The starting design is an antibody Fv that sits across the strands of its target, NAD(P)H-dependent oxidoreductase subunit E from a Bacillota bacterium. Every structure and outcome here comes from a model's prediction of the interface, not from an experiment.

Target sequence: MAILMVSVCAGTSCHLLGNQAIVDVLENMPPSLQKQVKFGYTSCLGDCGEGPCVTIGDKVLKHASPERVLDMIKEELAAKK

Starting design: VH: EVQLVESGGGLVQPGGSLRLSCAASGFTFSSYDMHWVRQAPGKGLEWVGWINPKLGVTDYADSVKGRFTISADTSKNTAYLQMNSLRAEDTAVYYCARFDDPLDYWGQGTLVTVSS VL: DIQMTQSPSSLSASVGDRVTITCRASQDINDRLAWYQQKPGKAPKLLIYSADSLESGVPSRFSGSGSGTDFTLTISSLQPEDFATYYCQQDLRFRDTFGQGTKVEIK

Folding the sequences together gives this model.
């Protein structure tokens, strides 16, 4: 089963822009997603003024929200089929 | 055939620096995350850090954060571990490993000894 | 960080014995657990991934089980070549963590 790599920028600017809600959703992923997603944190990827930033596979999502992160995860997992 | 070959280990004094290389072959290097794992003599495995070679995204164990830097050159199919401000407790065999659900291929390791 | 605790730290067994090694995670890691075998002077070798899936080329006497926080590696009939140290590892989070290892010695 292919594993999708997801990392949340833990930089100060991303935290102030609201990355905690994204972290909360990823920490509480449904069991089916936990089988397919490896999740962690990374230092700032660059200008966090477009934050929160999340990497999903080989792509970067800017202005991330919990809903946008979950949607993109599901899209990327479906595309791996 | 997948191969990972570490190099650059040796003897270094405390406070010194050393750069390790992990040369990869037999697979598409940029498609896989690369990890560094170390093992002090007679001790268990300790994760050091990782890199996504395509994006340059990294993270590190707390014990090395701020002192070690992982990088990759996809044109050379090589990952690097730059170790600065070395301490005696960094003495270990250093392995690189490929992540493909989970760490499926490991190099042979290279020994780093930090001693006066 | 997720802590991985192995038990026992070491064991001695005879050829033909059934050997069981356990690994406990400090929080639920679903099935995201791997087992590695390491012989002296060699790199670790992957045995089991996703808690219970056998890596290609690994003898069928090795098996894994568990989900959540409690996991087991079983060697159904210990062979002389199974003298090694075994490590569990969670791979749900990027900061991969290993158990402290279990040394298996042949009597």
């Amino acid at each position: 089963m292919a594993i999708l790599m997801v990392s949340v920028c833990a930089g100060t600017s991303c935290h102030l822009l609201g990355n905690q809600a994204i972290v909360d959703v990823l920490e509480n992923m449904p069991p089916s997603l936990q089988k397919q997603v490896k999740f962690g944190y990374t230092s700032c990827l660059g200008d966090c003024g477009e934050g929160p930033c999340v990497t999903i596979g080989d792509k970067v999502l800017k202005h991330a929200s919990p809903e946008r992160v979950l949607d993109m995860i599901k899209e990327e997992l479906a595309a791996k089929k | 055939e997948v191969q990972l070959v570490e190099s650059g280990g040796g003897l270094v004094q405390p406070g010194g620096s050393l750069r390790l290389s992990c040369a990869a072959s037999g697979f598409t290097f940029s498609s896989y995350d690369m990890h560094w794992v170390r093992q002090a003599p007679g001790k268990g495995l300790e994760w050091v850090g990782w890199i996504n070679p395509k994006l340059g995204v990294t993270d590190y164990a707390d014990s090395v954060k701020g002192r070690f830097t992982i990088s990759a050159d996809t044109s050379k199919n090589t990952a690097y571990l730059q170790m600065n401000s070395l301490r005696a407790e960094d003495t270990a065999v250093y392995y690189c490993a490929r992540f493909d659900d989970p760490l499926d291929y490991w190099g042979q390791g290279t020994l780093v000894t930090v001693s006066s | 960080d997720i802590q991985m605790t192995q038990s026992p730290s070491s064991l001695s067994a005879s050829v033909g014995d059934r050997v069981t090694i356990t690994c406990r995670a400090s929080q639920d890691i679903n099935d995201r657990l791997a087992w590695y075998q390491q012989k002296p002077g060699k790199a670790p070798k992957l045995l089991i991934y996703s808690a219970d899936s056998l890596e290609s080329g690994v003898p069928s006497r090795f098996s894994g089980s568990g989900s959540g926080t409690d996991f087991t590696l079983t060697i159904s009939s210990l062979q002389p070549e199974d003298f090694a140290t075994y490590y569990c590892q969670q791979d749900l989070r990027f900061r991969d963590t290993f158990g402290q290892g279990t040394k298996v010695e042949i009597k």

HC and LC mark the binder's heavy and light chains, each numbered sequentially rather than by an antibody scheme. LC CDR3 makes backbone hydrogen bonds with target F39, while LC CDR1 meets the helical stretch around target Q34 and K35. HC CDR3 covers target I3 and M5, and HC CDR2 reaches from target T42 to D58.

What happens with HC V57Y/LC F94S? Predicted affinity is far lower, and the variant cannot be placed reliably. HC V57 originally rests against target T42 and L45, and LC F94 covers target M5, S7 and K38 through G40. Serine probably leaves that patch bare and tyrosine may crowd the valine's site, but the effects cannot be separated.

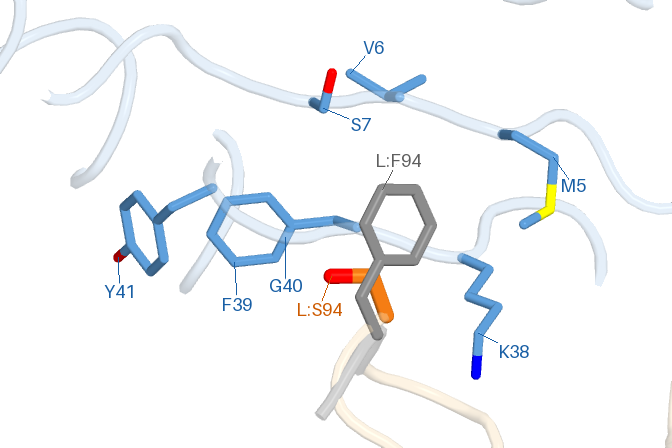
LC F94S is overlaid on the earlier pose near target M5, K38 and F39, with the old side chain gray, the new one orange and target residues blue. Each close-up shows one of several predicted models, with close polar atoms joined by dashes; the text follows the consensus of the predictions, so the two can differ.

How does LC N30F/D91R fare? Its predicted affinity is much lower, with no dependable pose. Phenylalanine cannot reproduce the side-chain hydrogen bonds of LC N30, which contacts target Q34 and the P31 backbone. Arginine at LC 91 also brings a positive charge near target K38, which may repel it.

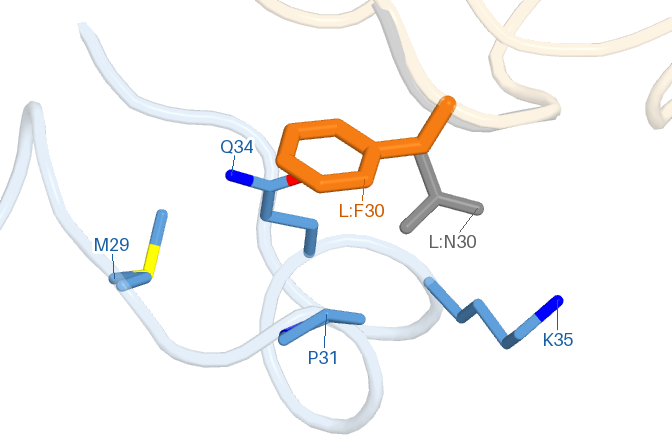
LC N30F is overlaid on the earlier pose beside target P31, Q34 and K35.

What does HC D101Y do alone? It sharply lowers predicted affinity. The CDR3 aspartate lies against target I3, and with tyrosine the complex no longer settles into a clear arrangement. A ring might seem a natural partner for isoleucine, but the added bulk or lost charge appears to matter more.

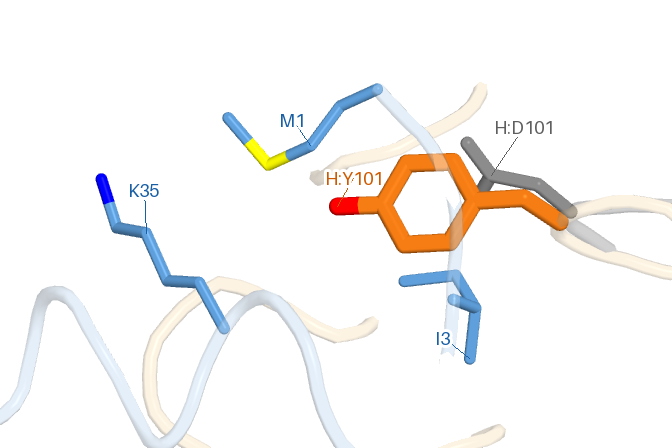
HC D101Y is shown with target M1, I3 and K35.

Where does HC D33Y/LC R93H land? Predicted affinity is about the same, so the starting design stays. HC Y33 touches target M5 as the aspartate does. LC H93 keeps the contacts with target K38 and F39 and adds a hydrogen bond to target E27. The pair seems tolerated, though its extra contacts bring no clear gain.

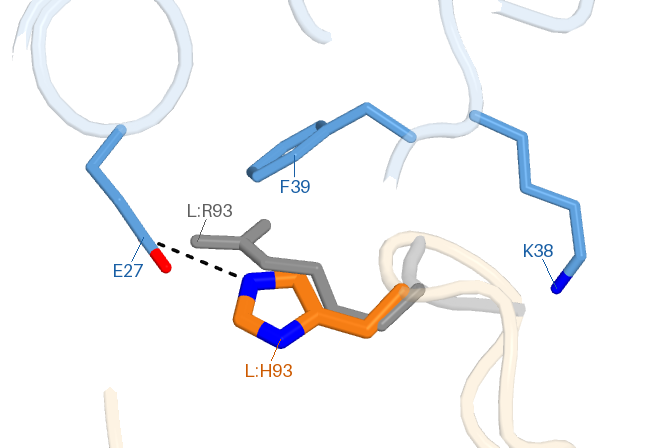
LC R93H is shown with target E27, K38 and F39.

What about HC L55F/LC D91Y? The variant has far lower predicted affinity and an uncertain pose. HC L55 fits among target T55, D58 and V60, while LC D91 hydrogen-bonds through its backbone to target K38. Either ring may be too large, and losing an acid near that lysine could add to the cost.

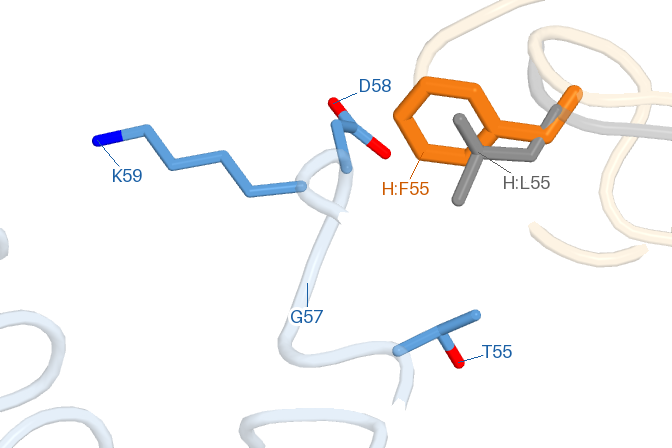
HC L55F is overlaid on the earlier pose near target T55, G57 and D58.

How does HC N52K affect the design? Predicted affinity is higher, and this becomes the best design so far. The CDR2 asparagine only grazes target G57 and D58, whereas lysine lies against G57 and forms a salt bridge with D58. Its reach and positive charge likely explain the gain, which comes despite a lost hydrogen bond from the LC R93 backbone to target K38.

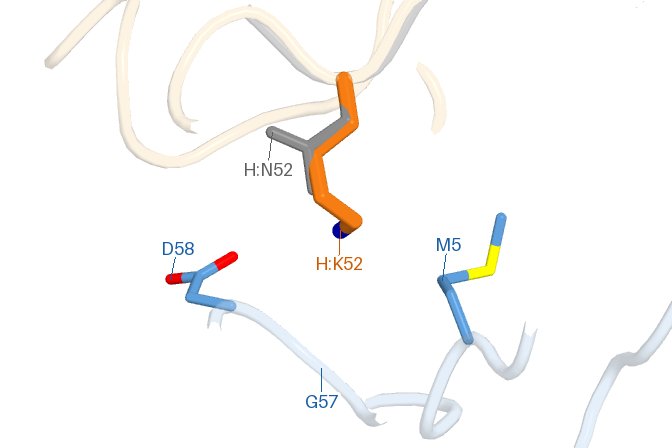
HC N52K is shown with target M5, G57 and D58.

With HC K52 carried forward, what does HC T58H/D59F do? Predicted affinity falls a long way, and no convincing pose emerges. Beforehand, the HC T58 backbone bonds to target T42 and HC D59 leans on target Y41. Neighboring rings may disturb how this part of CDR2 lies along the strand.

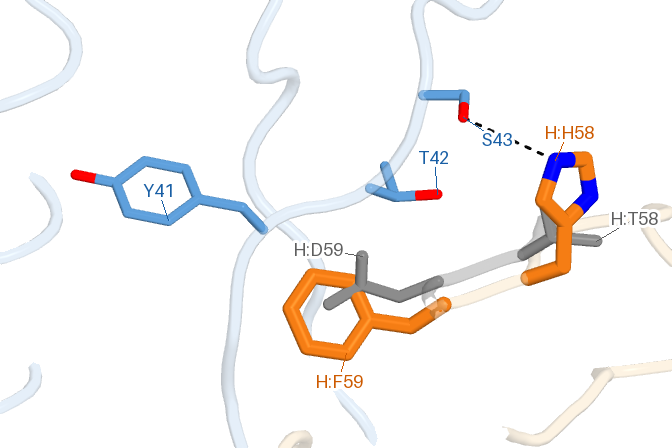
HC T58H/D59F is shown with target Y41, T42 and S43.

What follows from HC K52Y/LC D96T? Predicted affinity is much lower, and the placement is unreliable. The substitutions remove the charges that pair HC K52 with target D58 and LC D96 with target K38. Neutral side chains cannot make those salt bridges, a plausible cause, though each one's share is unknown.

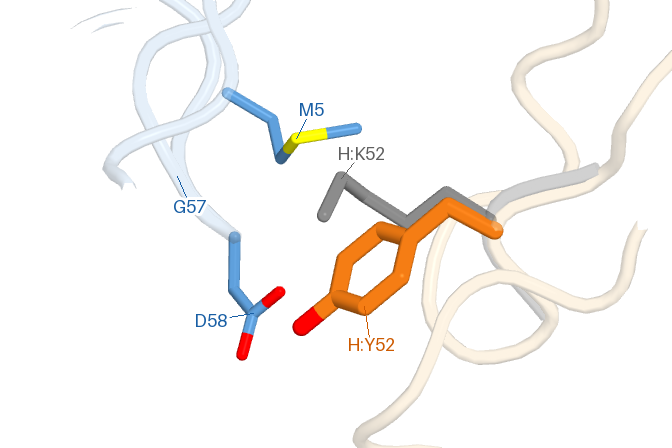
HC K52Y is overlaid on the earlier pose near target M5, G57 and D58.

How does HC F99Y/LC R93K compare? It has higher predicted affinity, and both substitutions are carried forward. HC Y99 keeps the ring's contacts with target I3, M5 and K38. LC R93 by now has a salt bridge with target E27, which lysine retains while also resting against that glutamate, and LC L92 gains side-chain contact with target F39. A closer fit may be responsible, but neither substitution can claim it alone.

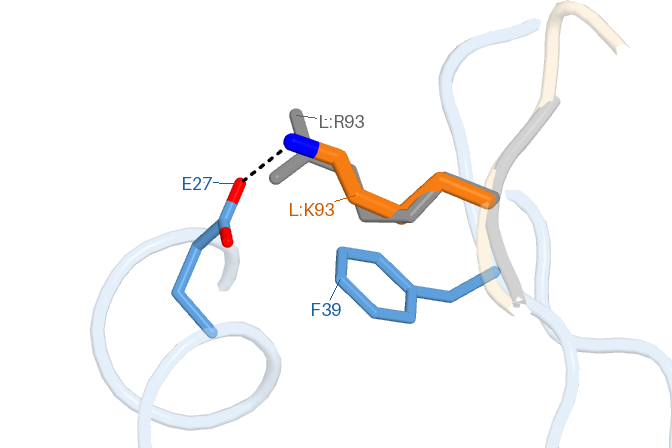
LC R93K is shown with target E27 and F39.

What is the effect of HC K52N/LC D91T? Predicted affinity is lower. The restored HC asparagine makes no lasting contact, giving up the salt bridge to target D58. LC T91 offers target K38 a backbone hydrogen bond where aspartate now makes a salt bridge. The result fits the earlier gain from HC K52, although the LC change may contribute too.

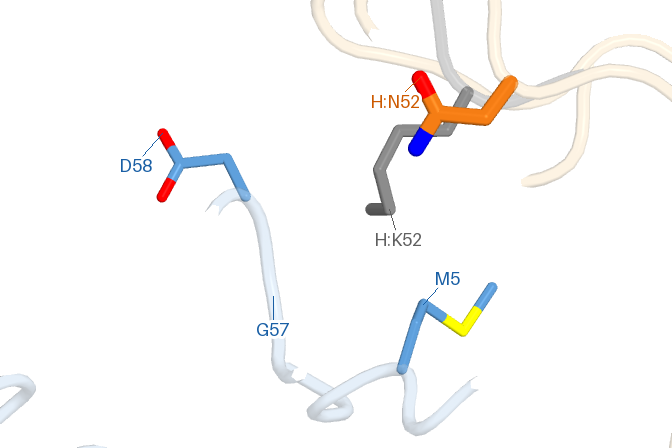
HC K52N is shown with target M5, G57 and D58.

How does the interface respond to LC N30S/R32M? Predicted affinity drops steeply, leaving no trustworthy pose. LC N30 hydrogen-bonds with target P31, Q34 and K35, and LC R32 with the backbone of target Q34 and V37. Methionine keeps some of arginine's length but lacks its donors, and serine may be too short to stand in for asparagine.

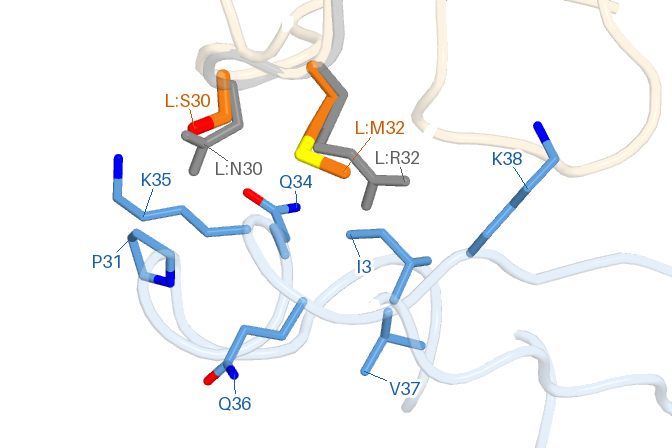
LC N30S/R32M is overlaid on the earlier pose near target P31, Q34, K35 and V37.

What comes of HC T58D/LC F94Y? Predicted affinity is essentially unchanged, and the variant is not kept. HC D58 preserves the backbone bond to target T42 and adds one to target S43. LC Y94 still covers target M5, K38 and G40 and pairs with the F39 backbone. Because these hydrogen bonds use the main chain, they can plausibly survive a modest side-chain change.

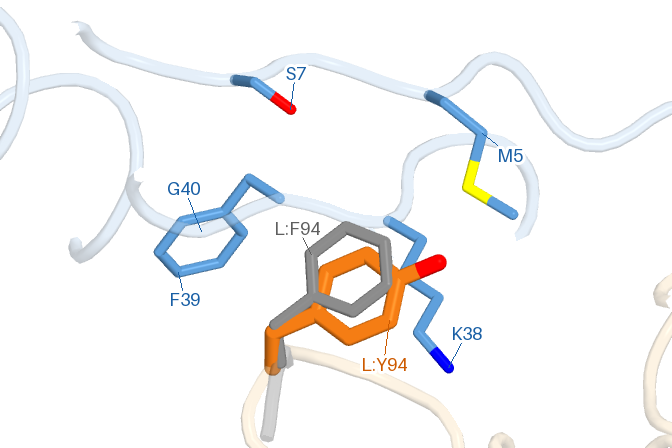
LC F94Y is shown with target M5, K38, F39 and G40.

What does LC L92D do by itself? It lowers predicted affinity. Leucine rests on target Q34 and F39 and pairs with the F39 backbone, while aspartate only skims the area. Across the interface, HC Y99 loses contact with target M5 and K38, suggesting that the nonpolar leucine helps seat more than its own loop.

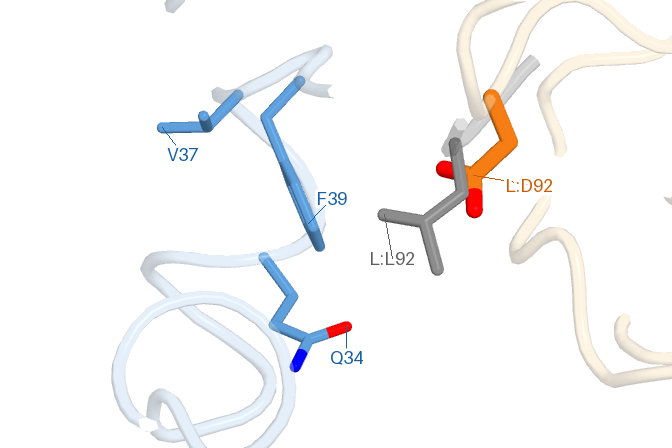
LC L92D is shown with target Q34, V37 and F39.

How does HC L55R/LC R32L turn out? Predicted affinity is far lower, with the binding mode unresolved. Arginine at HC 55 might pair with target D58, but it replaces a compact nonpolar contact with target T55 and V60. Leucine at LC 32 cannot donate side-chain hydrogen bonds to the target backbone. Either change could account for the drop.

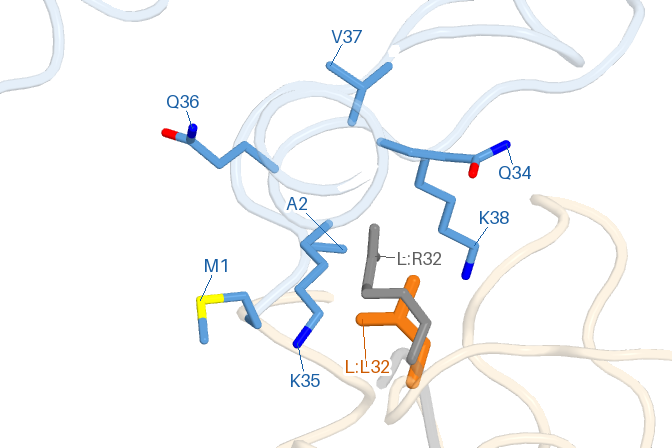
LC R32L is shown with target Q34, K35 and V37.

What happens with HC D33A/D101Y? The variant's predicted affinity is lower. HC A33 still touches target M5 and HC Y101 still touches target I3, so the local contacts do not explain it. Farther away, HC K52 loses its salt bridge to target D58 and LC N30 its hydrogen bond to target K35, which may reflect a shift in seating.

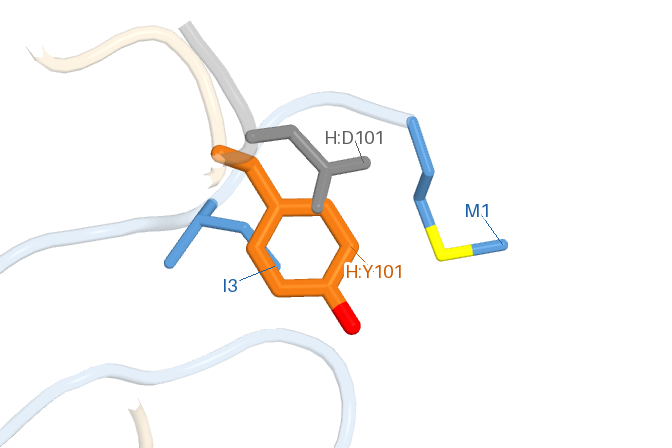
HC D101Y is shown with target M1 and I3.

What does HC L55P/LC D96S bring? Predicted affinity is much lower, and it is unclear where the binder sits. Proline gives up leucine's reach toward target T55, D58 and V60 and may distort the loop, while serine cannot keep the salt bridge between LC D96 and target K38. Both losses could contribute.

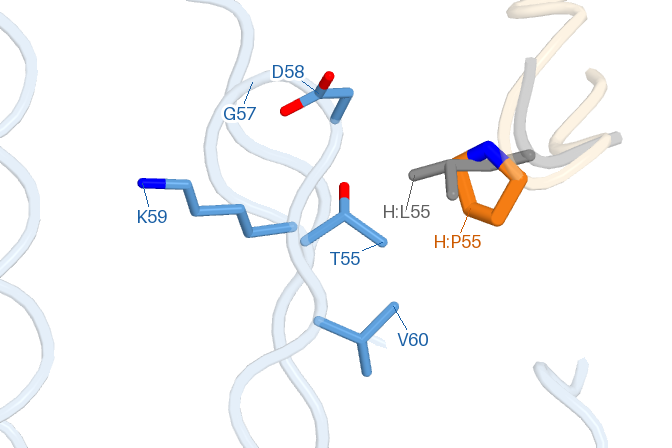
HC L55P is shown with target T55, D58 and V60.

Where does HC V57D/D101V leave the design? Predicted affinity comes out lower. Aspartate at HC 57 only brushes the target, giving up valine's fit against target T42 and L45, and HC V101 fails to stay against target I3. The HC K52 salt bridge also disappears. A charge probably suits the surface near target L45 poorly, though that change is not isolated.

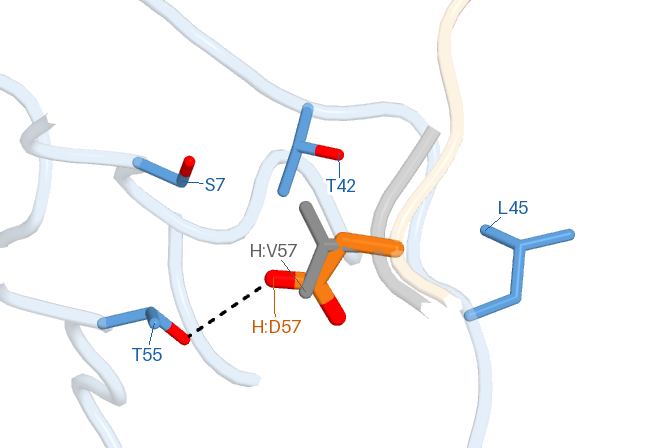
HC V57D is shown with target S7, T42, L45 and T55.

How does LC K93R/F94I fare? Predicted affinity is higher, and both substitutions are kept. The restored arginine still leans on target F39, and trades lysine's salt bridge with target E27 for a backbone hydrogen bond to target K38. Isoleucine covers target M5 and K38 through G40 as phenylalanine does, with the same backbone pairing. Meanwhile, HC D101 gains contact with target A2 and a hydrogen bond to the target I3 backbone. The smaller side chain at LC 94 may let the binder settle closer, but the gain belongs to the pair.

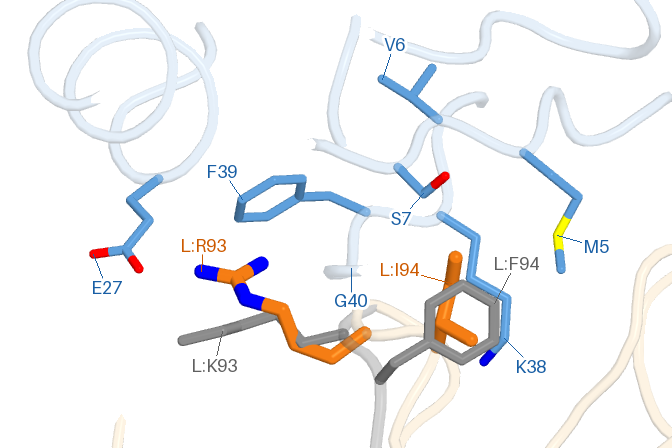
LC K93R/F94I is shown with target M5, E27, K38, F39 and G40.

That variant is the best overall, with far higher predicted affinity than the starting design and a confidently modelled interface. Because LC 93 is arginine again, its net substitutions are HC N52K/F99Y and LC F94I.

Final design: VH: EVQLVESGGGLVQPGGSLRLSCAASGFTFSSYDMHWVRQAPGKGLEWVGWIKPKLGVTDYADSVKGRFTISADTSKNTAYLQMNSLRAEDTAVYYCARYDDPLDYWGQGTLVTVSS VL: DIQMTQSPSSLSASVGDRVTITCRASQDINDRLAWYQQKPGKAPKLLIYSADSLESGVPSRFSGSGSGTDFTLTISSLQPEDFATYYCQQDLRIRDTFGQGTKVEIK

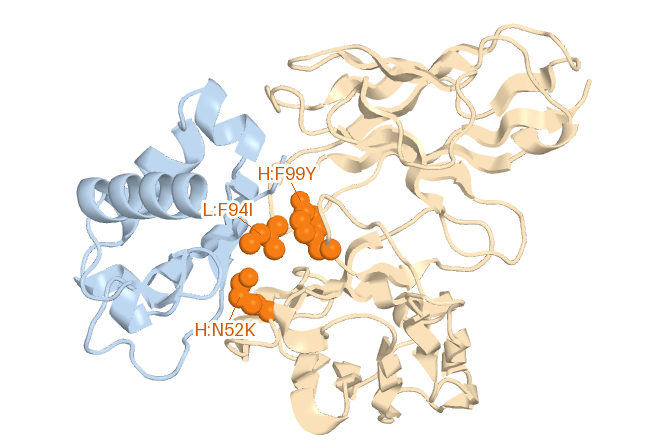
The whole final complex is shown with the target pale blue, the binder pale orange and the side chains that differ from the start as orange spheres.

Against this target, the predictions favor nonpolar cover over the strands, flanked by matched charges. That means leucine at LC 92 and a substantial hydrophobic side chain such as isoleucine at LC 94, both pairing with the target F39 backbone, plus an aromatic ring at HC 99 over target I3, M5 and K38. Compact aliphatic residues appear to suit HC 55 and 57. Lysine at HC 52, facing target D58, is the only gain traced to a single substitution. The favored designs also keep aspartates at LC 91 and 96 beside target K38, aspartate at HC 101 by target I3, and the hydrogen bonds of LC N30 and R32 around target Q34.

The predictions disfavor aspartate at LC 92 and tyrosine at HC 101, each tested alone. Paired substitutions suggest, less firmly, avoiding rings at HC 52, 55, 57, 58 and 59, an acid at HC 57, a small polar residue at LC 94, and changes that strip LC CDR1 of its hydrogen bonds or target K38 of its acidic partners.